# Mutations in a nanobody designed against a sulfur carrier protein

The target is the molybdopterin synthase sulfur carrier subunit from Alteromonadaceae.

Target sequence: MKITIKTFAQTREITKTPSLELDVEEKATVASVMAKLQERDENWSLALDTSVLTACNHQLCEKDMVLCDGDEVAFFPPVTGG

Starting nanobody, numbered sequentially along the chain: EVQLVESGGGVVQPGGSLRLSCAASGFVFDDVIMYWYRQAAGIERELIAAITYDGIAFYVDSVKGRFTISRDNSENTMYLQMNSLRAEDTGLYYCARIDYGPGGLYADAISIWGQGTLVTVSS

The two are predicted to dock like this:
């Protein structure tokens, strides 16, 4: 199945990739997609090695969420601490 | 010095609406995400919405369809339009952003929070 990856803010700056399409196995999760992206190169590994926020179709989601064909998955940094 | 000031909180009946504002000052505007969090009594702060510099919005499930985040970059202001308010929406609402130093490194990031504006939904 095919999904769209979007990155924003510092996640976009580190990966140099605002958007890309990705072919993934059926029933892929956000976590499995993150693992696949981290294998692309050192910048993707660095960008996703931190605790990033994830959204599926503009809804913030957990990393165990199962994806569907045509889903859009966004990654961007969290507000830390407090 | 960077400051965020929330306003627009108040008392409203269930089903009512409020519009919150977050005014930012004291920083050079850059390509940052702005965030709304809320904190009910006895609960940790929870993220409810985020918006990118170019206006792309993200929401948690519990507010999606009822709340609308927006921003006016020319005024350095972010908004949260809250419709169809429920008792469980009661809490202190914070805006937030991240400041990445001149190197743009995660390790140098600091979180900037407002003082919060109180929303009370009760009959």
């Amino acid at each position: 199945m095919k999904i769209t990856i979007k990155t924003f803010a510092q996640t976009r700056e580190i990966t140099k990739t605002p958007s890309l399409e990705l072919d993934v196995e059926e029933k892929a999760t956000v976590a499995s997609v993150m693992a696949k992206l981290q294998e692309r190169d050192e910048n993707w590994s660095l960008a996703l090695d931190t605790s990033v926020l994830t959204a599926c179709n503009h809804q913030l989601c957990e990393k165990d969420m199962v994806l569907c064909d045509g889903d859009e998955v966004a990654f961007f940094p969290p507000v830390t601490g407090g | 010095e960077v400051q965020l000031v929330e306003s627009g909180g108040g008392v409203v009946q269930p089903g009512g609406s409020l519009r919150l504002s977050c005014a930012a000052s004291g920083f050079v505007f850059d390509d940052v995400i702005m965030y709304w969090y809320r904190q009910a009594a006895g609960i940790e702060r929870e993220l409810i919405a985020a918006i990118t510099y170019d206006g792309i919005a993200f929401y948690v499930d519990s507010v999606k369809g009822r709340f609308t985040i927006s921003r006016d970059n020319s005024e350095n202001t972010m908004y949260l339009q809250m419709n169809s308010l429920r008792a469980e929406d009661t809490g202190l609402y914070y805006c937030a952003r991240i400041d990445y130093g001149p190197g743009g490194l995660y390790a140098d990031a600091i979180s900037i929070w407002g003082q919060g504006t109180l929303v009370t939904v009760s009959s």

All structures and binding outcomes described here are computational predictions, and none comes from an experiment.

## Step 1: T52V, L105D, A107G

Binder T52, in CDR2, rests against target F8, while CDR3 residues L105 and A107 make no lasting contact. Swapped into the starting design, these mutations do not appreciably alter predicted binding, so that design remains the current lead.

Valine, similar in shape to threonine, keeps the F8 contact. Binder Y53 gains a hydrogen bond to target R12 while binder I98 leaves target P77, P78 and V79, changes that may offset each other.

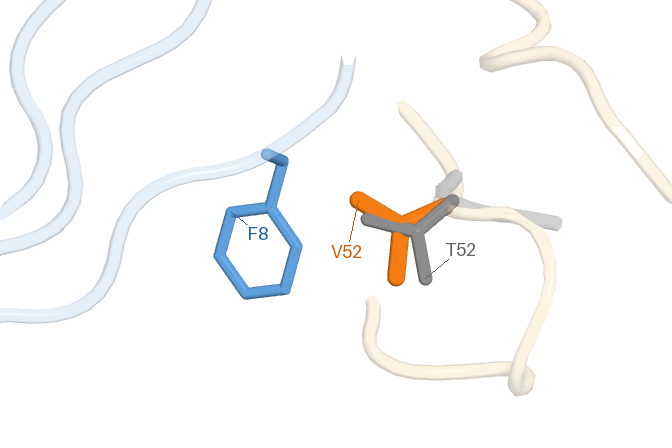
T52V beside target F8, with the old side chain gray, the new one orange and the target blue. Only one of the repeated predictions is pictured each time, with dashes for its possible hydrogen bonds; only those that persist from model to model count as bonds in the text.

## Step 2: F58S, Y100H

In CDR2, F58 lies among target F8, A55, H58, L60, A74 and F76; in CDR3, Y100 touches target Q10 and P77. The thing to know about this pair is that it greatly weakens the predicted interaction.

No reliable binding pose emerges. Serine is probably too small and polar to cover that largely hydrophobic patch, although Y100H may contribute.

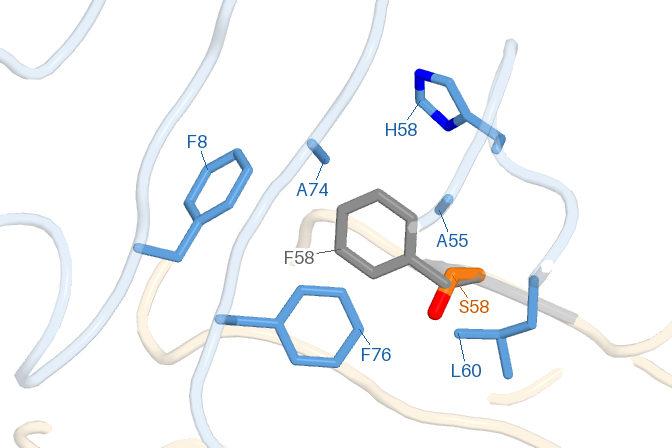
F58S, overlaid on the earlier pose, with target F8, L60 and F76.

## Step 3: I33V, T52D, I56R, A107Y

I33, in CDR1, contacts target A9 and F76. Binder T52 and I56 both meet target F8, and binder A107 has no partner. Grafting these mutations onto the current lead sharply loosens its predicted grip.

The complex cannot be modelled confidently. A long, charged arginine beside F8 could be unfavorable, but its effect is not isolated.

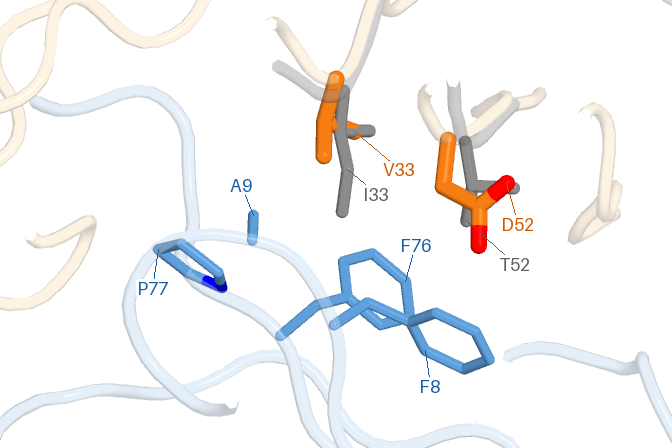
I33V and T52D, overlaid on the earlier pose, with target F8, A9, F76 and P77.

## Step 4: A50Y, Y100L, G104L

A50, in CDR2, sits against target F76. Binder Y100 touches target Q10 and P77, and the backbone of binder G104 hydrogen-bonds to Q10. The predicted effect on binding, judged against the current lead, is a large reduction.

The new contacts are uncertain. Tyrosine may overfill the space beside F76, and leucine may restrict a loop shape that glycine allows.

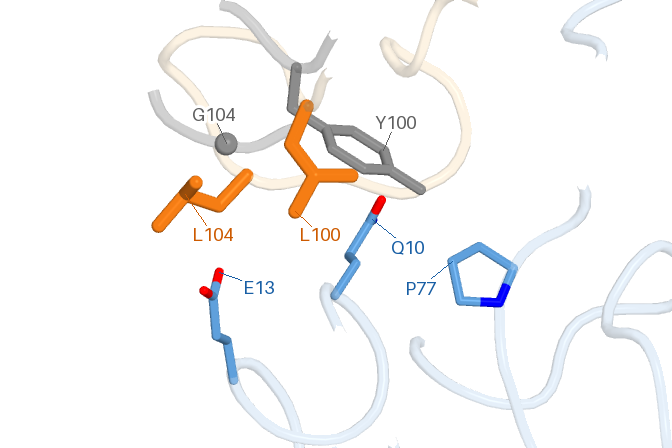
Y100L and G104L with target Q10, E13 and P77.

## Step 5: D31Y, T52W, A57N, F58I

D31, in CDR1, forms a salt bridge with target R12, near target E13. In CDR2, T52 touches target F8, the A57 backbone hydrogen-bonds to target H58, and F58 covers the hydrophobic patch. Swapped into the current lead, these mutations severely impair predicted binding.

No dependable pose results. Losing the salt bridge, crowding F8 and removing the ring from the patch are all plausible causes.

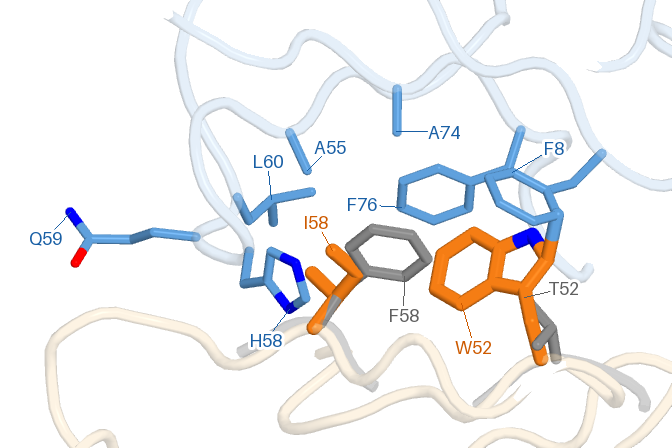
F58I and T52W with target F8, H58, L60 and F76.

## Step 6: F58V, I98V, Y106W

Binder F58 occupies the patch. In CDR3, I98 lies along target P77, P78 and V79, while Y106 touches target Q10, I14, A47 and P77 and hydrogen-bonds to T11. The thing to know about this set is that it weakens the predicted interaction.

The binder's placement is unresolved. Valine is hydrophobic but probably cannot span the surface that phenylalanine covers.

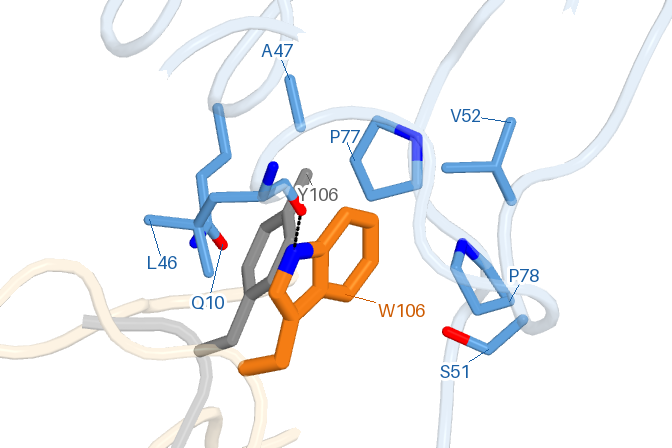
Y106W with target Q10, A47, P77 and P78.

## Step 7: F29S, I56V, I98L

F29, in CDR1, has no stable target contact. Binder I56 meets target F8, and binder I98 lines target P77 to V79. Grafting these mutations onto the current lead improves its predicted grip, and all three are carried forward.

V56 still meets F8, while L98 only grazes P77 and P78. Binder D31 gains contact with target A9, and binder Y100 loses target P77. These contacts do not readily explain the gain.

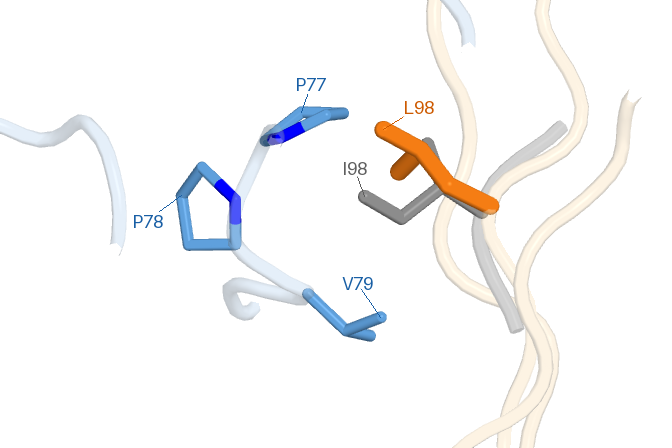
I98L with target P77, P78 and V79.

## Step 8: V32D, Y106V

V32, in CDR1, has no consistent partner. Binder Y106 touches target Q10, I14 and P77 and hydrogen-bonds to T11. The predicted effect on binding, judged against the current lead, is an improvement, and both mutations are kept.

V106 retains Q10 and I14 but gives up P77 and T11, while binder S111 gains a hydrogen bond to target T80. The tyrosine's hydrogen bonds thus appear dispensable, though neither mutation can be credited alone.

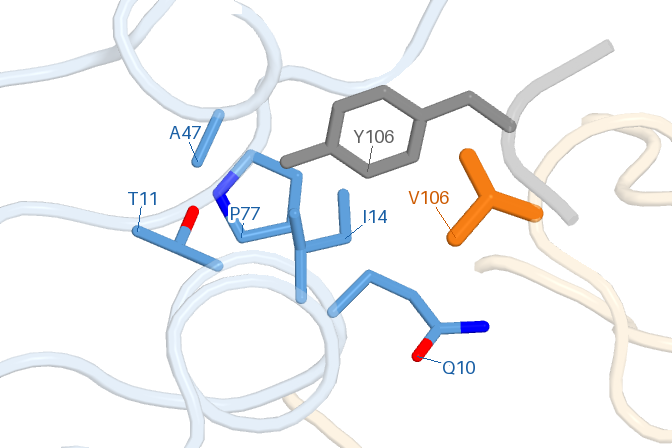
Y106V with target Q10, T11, I14, A47 and P77.

## Step 9: D31L, F58T, Y59L

Binder D31 pairs with target R12, binder F58 covers the patch, and its neighbor Y59 forms backbone hydrogen bonds with target H58 and L60. Swapped into the current lead, these mutations strongly impair predicted binding.

No pose is trustworthy. Leucine cannot form the salt bridge and threonine offers the patch little nonpolar surface, so either could be responsible.

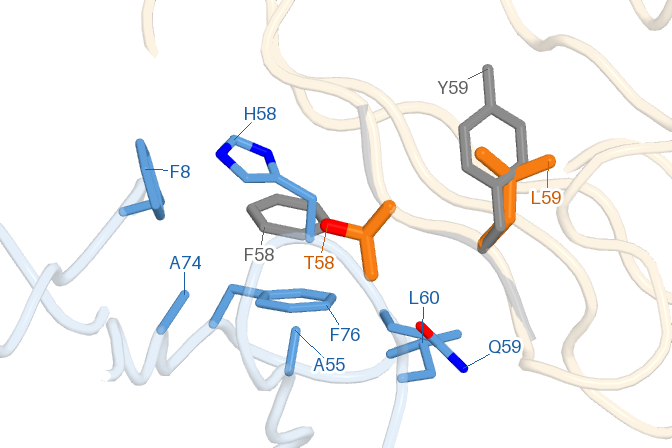
F58T and Y59L with target F8, H58, Q59, L60 and F76.

## Step 10: F58E, Y59W

Binder F58 supplies the ring on the patch, and binder Y59 the adjoining backbone pairing. The main point about these mutations is that they greatly weaken the predicted interaction.

The variant has no well-defined pose. Burying a glutamate among mostly nonpolar residues is probably costly, and tryptophan's bulk might disturb the pairing.

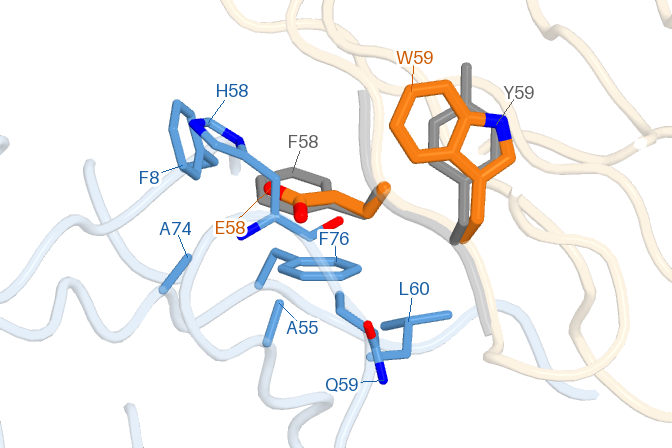
F58E and Y59W with target A55, H58, L60, A74 and F76.

## Step 11: Y53D, A57G, Y100F, V106Y

In CDR2, Y53 has no lasting contact and A57 only brushes target H58. Binder Y100 and V106 touch target Q10, and V106 also reaches target I14. Grafting these mutations onto the current lead loosens its predicted grip.

D53 gains a salt bridge to target R12. F100 and Y106 both contact target Q10 and P77, with Y106 adding P78, but binder Y35 loses target F76. That loss, or extra flexibility from glycine, may outweigh the additions.

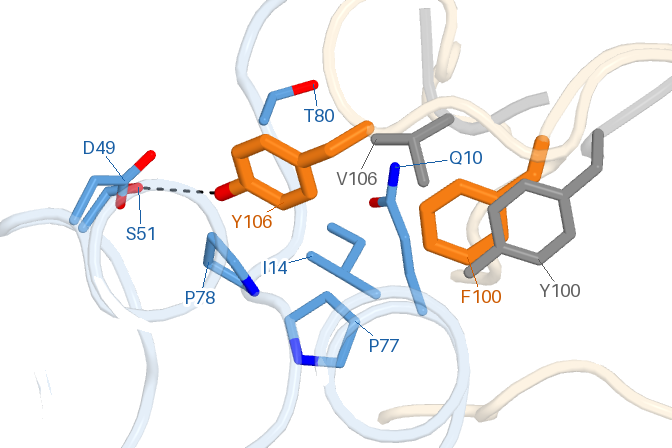
V106Y and Y100F with target Q10, I14, P77 and P78.

## Step 12: T52D, V56E, V106Y

Binder T52 and V56 rest on target F8, and binder V106 on target Q10 and I14. The predicted effect on binding is roughly neutral, and the current lead stays.

Both acidic residues keep contact with F8. Y106 adds target A47 and P77, with a hydrogen bond to the A47 backbone. The surroundings of F8 seem to tolerate negative charge, unless the tyrosine masks a penalty.

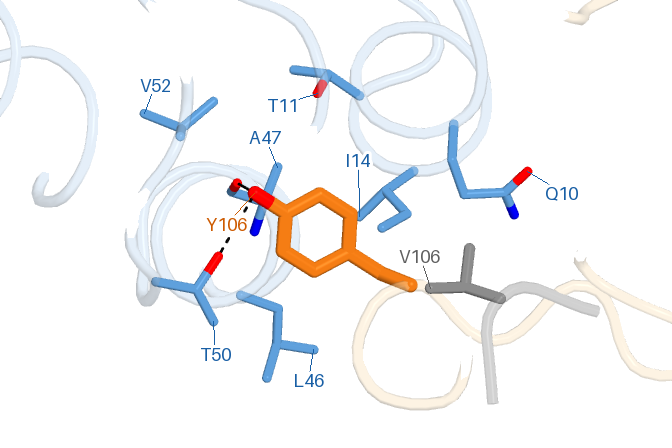
V106Y with target Q10, T11, I14 and A47.

## Step 13: F58L, G104L

Binder F58 spans the patch, and binder G104 hydrogen-bonds through its backbone to target Q10. Swapped into the current lead, the two leucines severely impair predicted binding.

Contacts cannot be assigned with confidence. The patch may need a flat aromatic ring, although G104L also accompanies the large loss in step 4 and could be harmful itself.

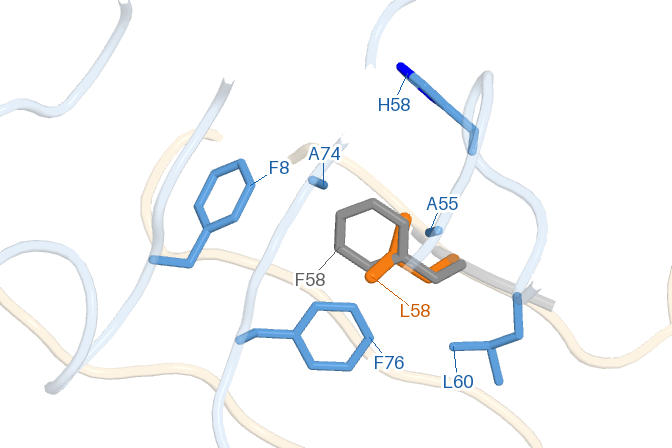
F58L with target F8, A55, H58, L60, A74 and F76.

## Step 14: Y35F, T52E, F58H, Y59N

Y35, in CDR1, touches target F76 and V79 and hydrogen-bonds to the P77 backbone. Binder T52, F58 and Y59 engage target F8, the patch and the adjacent backbone, respectively. The thing to know about this combination is that it greatly weakens the predicted interaction.

No convincing pose is found. Likely costs include the missing hydroxyl at binder position 35 and a smaller, more polar ring on the patch.

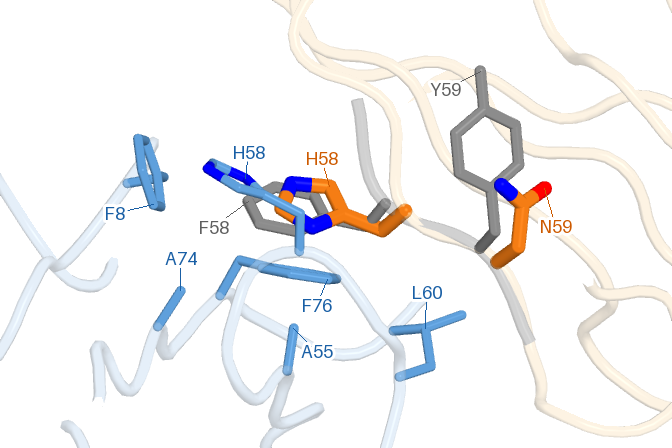
F58H and Y59N with target F8, A55, L60 and F76.

## Step 15: A50E, A57S, Y100K

Binder A50 and A57 lightly touch target F76 and H58, respectively, and binder Y100 meets target Q10. Grafting these mutations onto the current lead drastically loosens its predicted grip.

The bound arrangement is unclear. As in step 4, binder position 50 may lack room for a larger residue, but both steps also remove the Y100 ring.

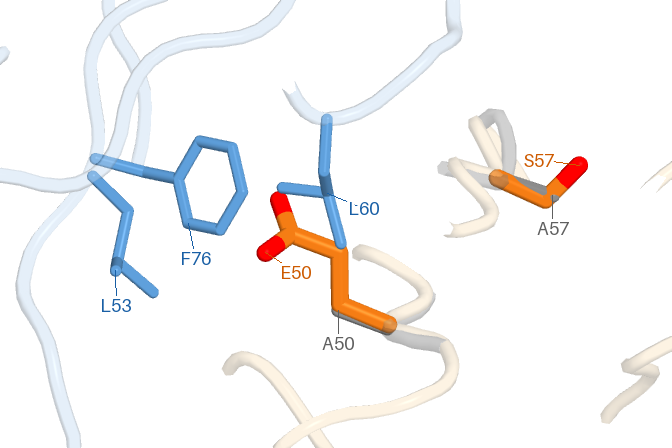
A50E and A57S, overlaid on the earlier pose, with target L53, L60 and F76.

## Step 16: Y35V, Y59I, G104S

Binder Y35 engages target F76, P77 and V79. The binder backbone hydrogen-bonds to target H58 and L60 at Y59, and to target Q10 at G104. The predicted effect on binding, judged against the current lead, is a large reduction.

The pose is again unreliable. Valine probably cannot reach the tyrosine's partners, and the other mutations may shift backbone geometry.

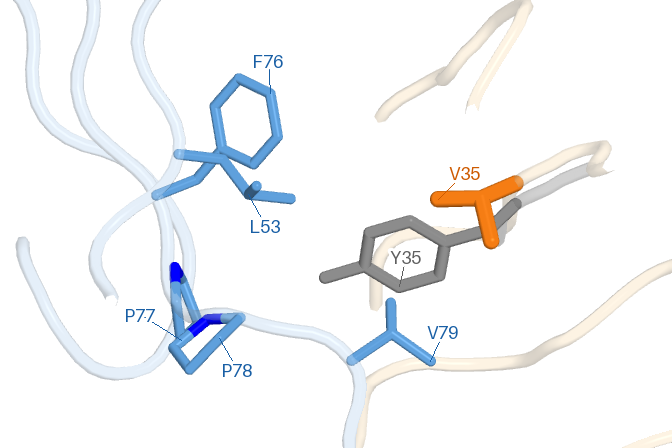
Y35V with target L53, F76, P77 and V79.

## Step 17: I33V, Y53S, V106Y, A107G

Binder I33 contacts target A9 and F76, and binder V106 contacts target Q10 and I14. Binder Y53 and A107 lack stable partners. Swapped into the current lead, these mutations boost predicted binding, and all four are carried forward.

V33 keeps only F76, S53 grazes target R12, and neither Y106 nor G107 holds a steady contact. Binder Y35 gains target L53. A rearranged CDR3 or closer seating around Y35 may help, but no single cause is isolated.

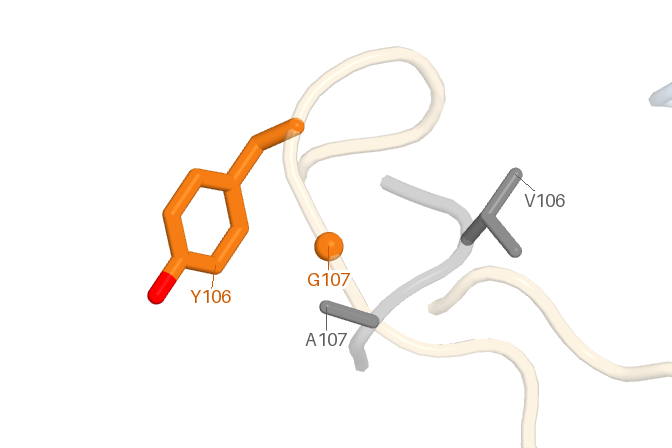
V106Y and A107G, with the old binder overlaid on the new pose and no target residue near enough to draw.

## Step 18: D31Y, V56L

Binder D31 touches target A9 and pairs with R12, close to the like-charged E13. Binder V56 meets target F8. The main point about this pair is that it greatly weakens the predicted interaction.

Y31 contacts A9 and E13, and L56 adds target H58. However, R12 loses its salt bridges to both binder D31 and D54, and binder A57 loses its hydrogen bond to H58. The added packing apparently cannot replace these polar interactions.

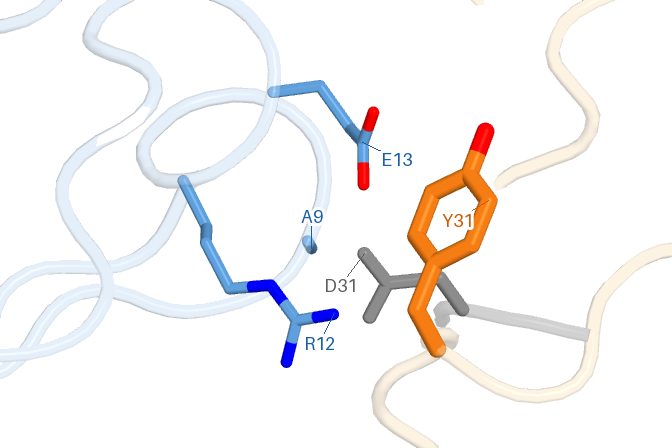
D31Y with target A9, R12 and E13.

## Combined mutations: F29S, V32D, I33V, Y53S, I56V, I98L, A107G

The best design comes from step 17 and accumulates the mutations of steps 7, 8 and 17, with position 106 returned to tyrosine. It is predicted to bind far better than the start, and its interface is modelled with moderate confidence.

Final sequence: EVQLVESGGGVVQPGGSLRLSCAASGFVSDDDVMYWYRQAAGIERELIAAITSDGVAFYVDSVKGRFTISRDNSENTMYLQMNSLRAEDTGLYYCARLDYGPGGLYGDAISIWGQGTLVTVSS

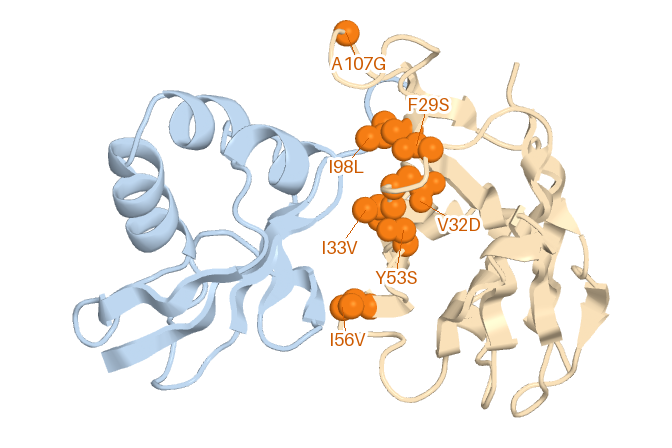
The final complex, with the target pale blue, the binder pale orange and side chains that differ from the start as orange spheres.

The predictions favor phenylalanine at binder position 58, covering the hydrophobic patch around target F8, L60 and F76. Every variant replacing it fares worse, although each carries other mutations. Beside it, binder A57 and Y59 supply backbone hydrogen bonds. The predictions also favor binder Y35, whose ring and hydroxyl engage target F76, P77 and V79, a small residue at binder position 50, and acidic D31 and D54 facing target R12.

Unvaried framework residues complete the interface: Y37 and W113 meet target V79, L47 and V60 meet target L60, and D61 and K64 meet target Q59. Modest aliphatic side chains suit binder positions 33, 56 and 98, while 52 and 106 allow some variety.

The modelled results argue against shrinking or charging binder position 58, enlarging 50, or removing the charge at 31. Replacing binder Y35, Y59, Y100 or G104 also consistently accompanies losses. Extra contacts alone are a poor guide, since each favored step gives up some CDR3 contact with the target.